Client: How does a binder grip a largely helical surface where greasy side chains sit among charged and polar ones? Covering the first kind sheds water profitably, but burying the second demands new hydrogen bonds.

My target is a cation transporter from Shewanella: MNKLEKLRELTEHILVAHHVPGRIRFKLKSHLPDNLNLKGFKHTQQLLRFMESIPGVKSIRPNMLARSCVVEYDTKVLSASLWESLLKAEDKPNVIALLDEVEQHFQWFKMQNT

My starting nanobody is: DVQLVESGGGLVQPGGSLRLSCAASGFTFSSYSMGWFRQAPGKEREFIGAIQPLTGVTYYAVSEKGRFTISRDNSKNTLYLQMNSLRPEDTAVYYCAAIKSLNPPLEPSDVEYWGQGTLVTVSS

Consultant: Each part of that surface needs its own chemical partner. All structures and binding outcomes here come from computation rather than measurement. Numbering is sequential along each chain, not an antibody scheme.

Client: Binder Tyr59, in the CDR2 loop, lies against target His105 and Trp108 and hydrogen-bonds to the histidine. Does swapping tyrosine 59 to phenylalanine at least match the start?

Consultant: Yes, it is predicted to match. The ring still meets both residues, so the hydroxyl's bond seems dispensable. The start remains the running best.

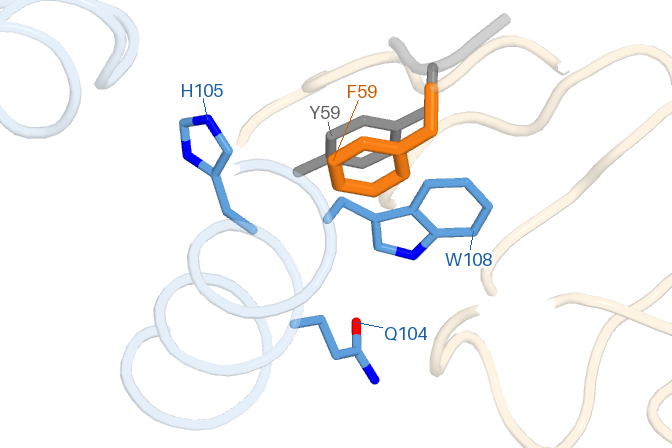
Tyrosine 59 to phenylalanine, with the old side chain gray, the new orange, and target Gln104, His105 and Trp108 blue. Here and below, any dashes link polar atoms that lie close in one sampled model; a bond that most other predictions lack is treated as absent in the text.

Client: Binder Leu54, also in CDR2, touches target Ala97, Leu98 and Glu101, and its backbone bonds to that glutamate. What's the likely effect of leucine 54 to isoleucine?

Consultant: Likely no real change in modelled binding. Isoleucine keeps those contacts, as suits a similarly sized hydrocarbon. Leucine stays.

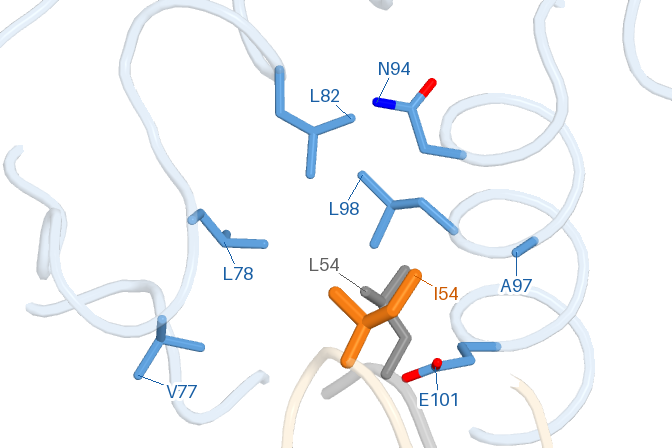
Leucine 54 to isoleucine, near target Ala97, Leu98 and Glu101.

Client: At that same patch, is binding lower or higher after leucine 54 to asparagine?

Consultant: Lower, by prediction. Asparagine adds a hydrogen bond to target Glu101 but loses Ala97 and Leu98. The extra bond apparently cannot repay the lost nonpolar packing.

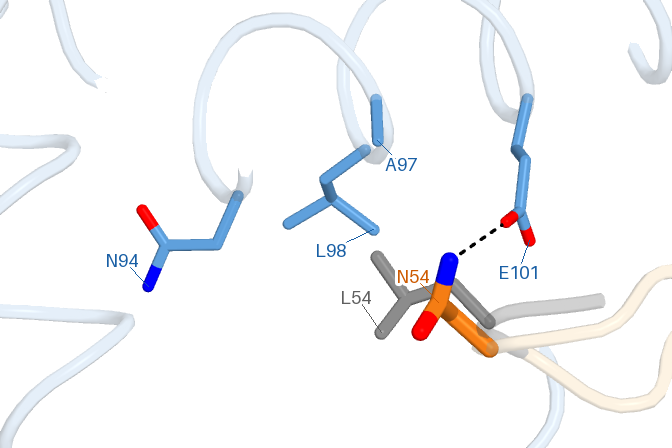
Leucine 54 to asparagine, beside target Asn94, Ala97, Leu98 and Glu101.

Client: Next door, binder Thr55 rests against target Glu101 and bonds to it through both backbone and side chain. How does threonine 55 to asparagine affect recognition?

Consultant: Predicted recognition suffers badly, and no reliable bound arrangement emerges. Asparagine can donate hydrogen bonds too, but its longer, flat amide may not reproduce the geometry of threonine's hydroxyl.

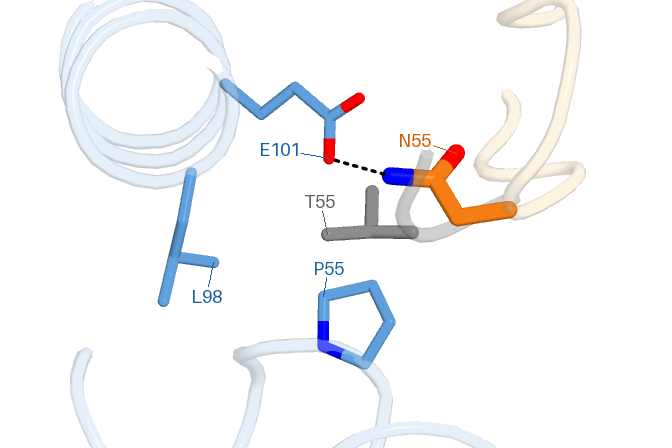
Threonine 55 to asparagine, with target Pro55, Leu98 and Glu101.

Client: Back at binder Leu54, over target Ala97, Leu98 and Glu101, does the leucine 54 to lysine variant lose affinity?

Consultant: Yes, predicted affinity falls sharply, leaving no trustworthy complex. Despite the target's nearby glutamate, a charge may be costly against this nonpolar patch.

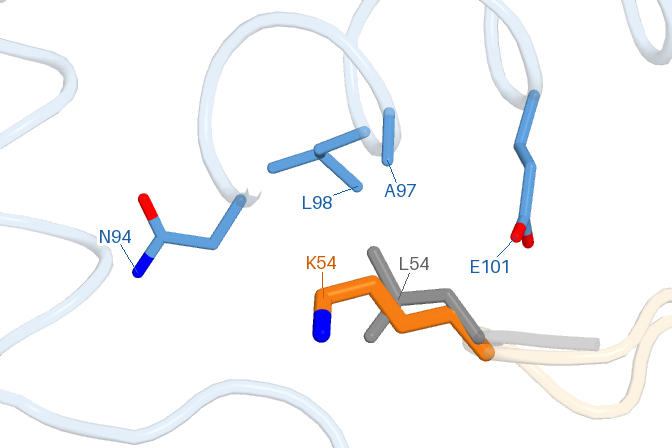
Leucine 54 to lysine, with target Asn94, Ala97, Leu98 and Glu101.

Client: Binder Gln52 in CDR2 touches target Glu101 and bonds to its backbone and to Gln104. Binder Leu102 in CDR3 meets target Trp108 through packing and a backbone bond. What's the verdict on glutamine 52 to threonine with leucine 102 to threonine?

Consultant: Unfavourable, with far weaker predicted binding and no dependable placement. The shorter side chains may fail to reach their partners, though I cannot divide the blame.

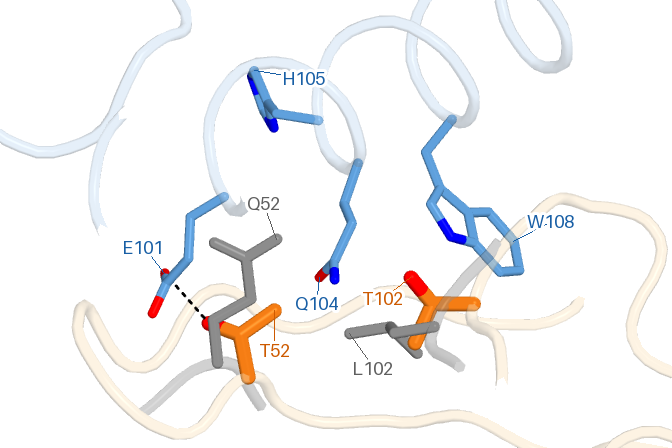
Glutamine 52 to threonine and leucine 102 to threonine, with target Glu101, Gln104 and Trp108.

Client: Binder Pro53 in CDR2 leans on target Glu101. I need something at least as good as the running best. Does proline 53 to alanine, with leucine 102 to lysine by target Trp108, clear that bar?

Consultant: No, it is predicted to fall far short, without a credible docking. Removing proline could loosen the loop, and lysine could suit its surroundings poorly. Either might be responsible.

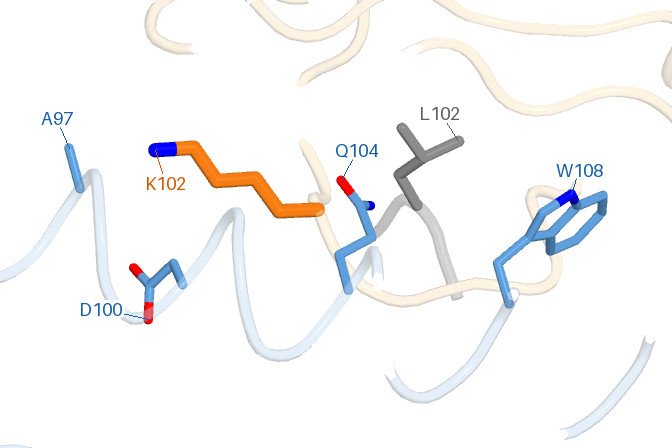
Leucine 102 to lysine, with target Ala97, Asp100, Gln104 and Trp108.

Client: What's the likely effect of glutamine 52 to alanine with proline 53 to isoleucine, replacing two residues that touch target Glu101?

Consultant: Likely no real change in computed binding. Binder Ala52 only grazes the glutamate, while Ile53 makes a backbone bond to it. Binder Leu102 gains a backbone bond to target Gln104, but it and binder Thr55 lose their packing. Gains and losses may cancel, so neither original residue looks indispensable. The start remains the running best.

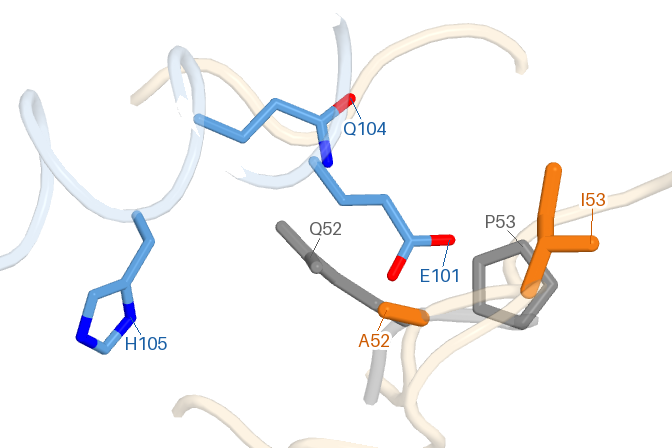
Glutamine 52 to alanine and proline 53 to isoleucine, near target Glu101, Gln104 and His105.

Client: Is binding lower or higher after leucine 102 to tyrosine alone, at the contact with target Trp108?

Consultant: Much lower in the prediction, with no convincing bound position. Pairing aromatic rings sounds attractive, but the bulkier tyrosine may not fit where this loop approaches the helix.

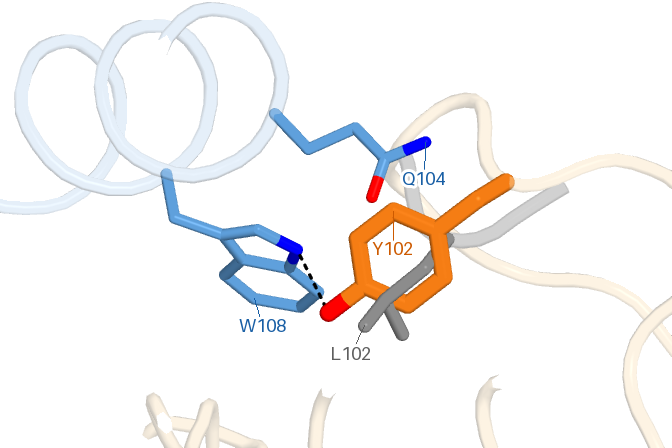
Leucine 102 to tyrosine, with target Gln104 and Trp108.

Client: Could you help me understand threonine 55 to valine with leucine 102 to asparagine? The old residues contact target Glu101 and Trp108, respectively.

Consultant: Modelled recognition suffers severely, and the binder's placement is uncertain. Valine has threonine's shape but no hydroxyl to offer the glutamate. That is a plausible cause, although the other swap could matter as much.

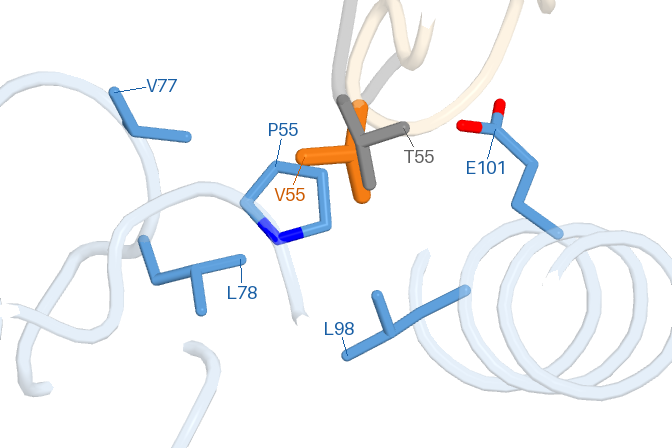
Threonine 55 to valine, overlaid on the earlier design's pose, near target Pro55, Leu98 and Glu101.

Client: Binder Pro104 in CDR3 nestles against target Gln107, Trp108 and Met111. Does proline 104 to histidine, with glutamine 52 to histidine beside target Glu101 and Gln104, lose affinity?

Consultant: Yes, a large loss is predicted, and no contacts can be trusted. Either imidazole ring might crowd its site, or CDR3 might miss proline's stiffness.

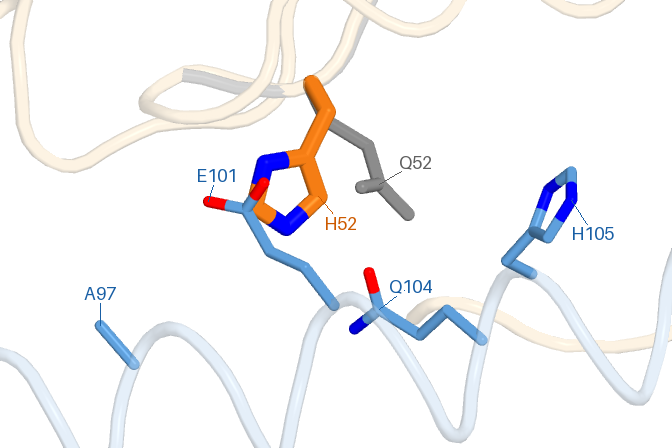
Glutamine 52 to histidine, overlaid on the earlier design's pose, near target Glu101, Gln104 and His105.

Client: Binder Asn103 in CDR3 just brushes target Gln104, Gln107 and Trp108. What's the verdict on asparagine 103 to aspartate, with leucine 54 to tyrosine over target Ala97 and Leu98?

Consultant: Unfavourable, with weaker predicted binding. Tyrosine keeps leucine's contacts and also reaches target Asn94, while aspartate skims only the two glutamines. Those contacts don't explain the loss; the added bulk or charge might. We still hold the start.

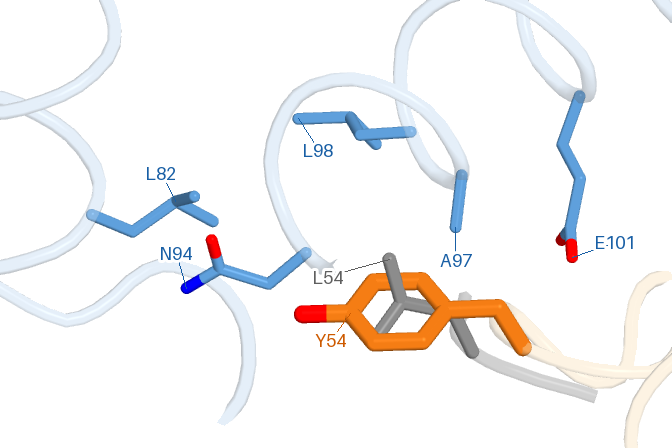
Leucine 54 to tyrosine, beside target Asn94, Ala97, Leu98 and Glu101.

Client: In CDR3, binder Leu106 scarcely reaches target Trp108, while binder Pro104 covers that residue, Gln107 and Met111. Does proline 104 to phenylalanine with leucine 106 to isoleucine at least equal the running best?

Consultant: Yes, it is predicted to surpass it, and both swaps carry forward. Phenylalanine covers the same patch, and isoleucine makes no lasting contact. Binder Ser101 gains a bond to target Gln104. Meanwhile, the binder's framework Phe47 leaves target Trp108, and target Glu101 loses its backbone bond with binder Gln52 and its packing with binder Leu54. The interface may be settling differently, but neither swap alone earns the credit.

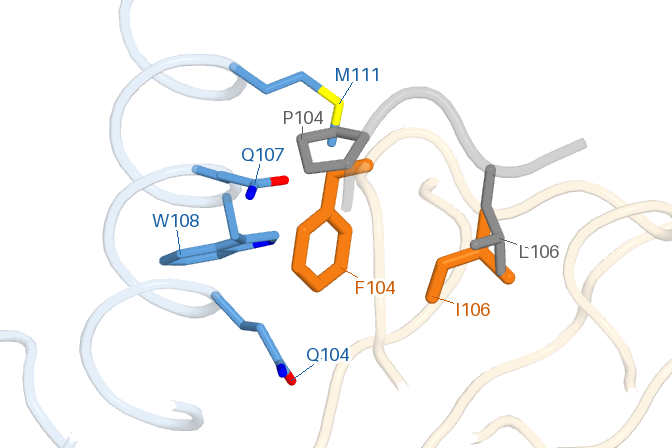
Proline 104 to phenylalanine and leucine 106 to isoleucine, with target Gln107, Trp108 and Met111.

Client: Binder Ser31 in CDR1 has no consistent contact with the target. What's the likely effect of serine 31 to threonine?

Consultant: Likely no real change in predicted binding. Threonine makes no stable contact either, so its extra methyl presumably has nothing to cover. Serine stays.

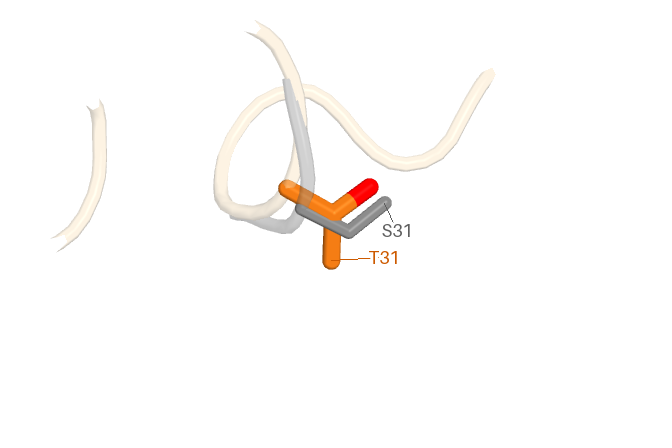
Serine 31 to threonine, with no target residue near enough to draw.

Client: Binder Val57 in CDR2 touches Pro55, in a target loop. Is binding lower or higher after valine 57 to alanine?

Consultant: Higher, as modelled, making this the running best. Alanine still touches that proline, binder Thr55 now joins it, and binder Gln52 regains its bond to the backbone of target Glu101. A smaller side chain probably lets CDR2 sit more snugly.

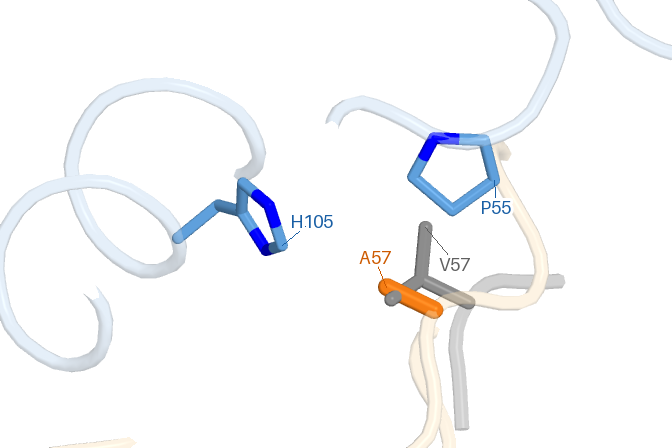
Valine 57 to alanine, near target Pro55 and His105.

Client: Binder Leu102 now bonds through its backbone to target Gln104, and binder Phe104 lies on target Gln107, Trp108 and Met111. How does leucine 102 to tyrosine with phenylalanine 104 to leucine affect recognition?

Consultant: Predicted recognition suffers greatly. The binder shifts, and neither new residue holds a contact. Binder Leu54 also loses target Ala97, and binder Ser101 its bond to target Gln104. Tyrosine is my suspect, given its earlier round alone, though leucine may contribute. Neither is kept.

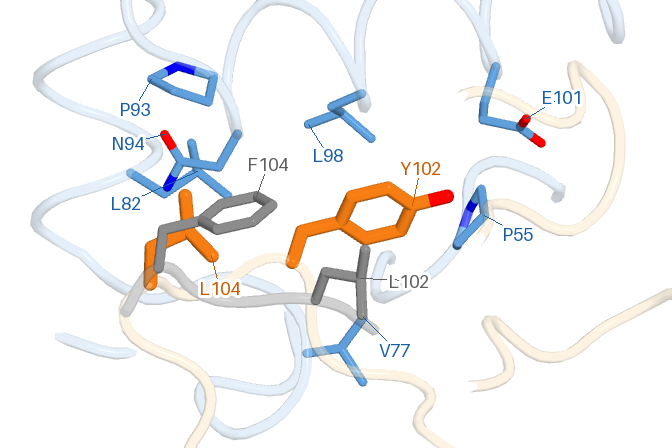
Phenylalanine 104 to leucine and leucine 102 to tyrosine, with the old binder overlaid on the new pose, near target Asn94, Leu98 and Glu101.

Client: Binder Ser33 in CDR1 lightly touches target Gln104. Does serine 33 to alanine, with phenylalanine 104 to proline at the patch around target Trp108, lose affinity?

Consultant: No, it gains predicted affinity, and both swaps stay. Alanine has no regular contact, while proline again meets target Gln107, Trp108 and Met111. That tryptophan gains a backbone bond from binder Leu102 and packing from binder Ile106. The bonds from binder Gln52 to target Glu101 and binder Ser101 to target Gln104 disappear. Proline may shape CDR3 around the tryptophan, but this round cannot separate the swaps.

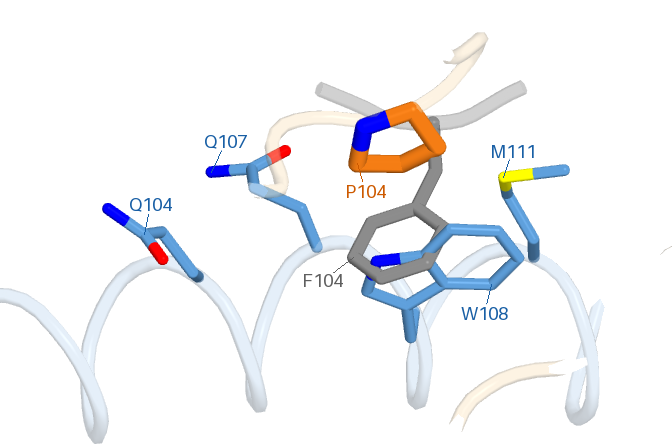
Phenylalanine 104 to proline, with target Gln104, Gln107, Trp108 and Met111.

Client: Which design ranks best overall?

Consultant: That latest variant: DVQLVESGGGLVQPGGSLRLSCAASGFTFSSYAMGWFRQAPGKEREFIGAIQPLTGATYYAVSEKGRFTISRDNSKNTLYLQMNSLRPEDTAVYYCAAIKSLNPPIEPSDVEYWGQGTLVTVSS

It differs from the start by serine 33 to alanine, valine 57 to alanine and leucine 106 to isoleucine. Its predicted binding is far better, with a confidently modelled interface.

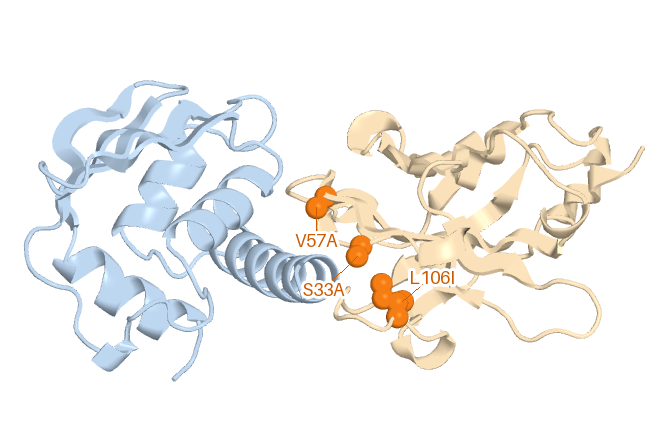
The whole final complex, target pale blue and binder pale orange, with side chains that differ from the start as orange spheres.

Client: So what does this target want from a binder?

Consultant: The predictions favour gripping target Glu101 with CDR2 and target Trp108 with CDR3. In the binder's CDR2, that means leucine or isoleucine at 54 for the nonpolar patch, threonine at 55 to bond the glutamate, and a small alanine at 57. Tyrosine or phenylalanine serves at 59. Binder Gln52 bonds to target Gln104, though it can be replaced in at least one pairing.

In CDR3, they favour leucine at 102, with its backbone bonding to the helix, and nonpolar packing from proline at 104 and isoleucine at 106. Those last two, like alanine at 33, are supported only in combination. The predictions argue against asparagine or lysine at binder position 54, asparagine at 55 and tyrosine at 102. Other polar residues at 102 also look risky, though they appear only in paired swaps.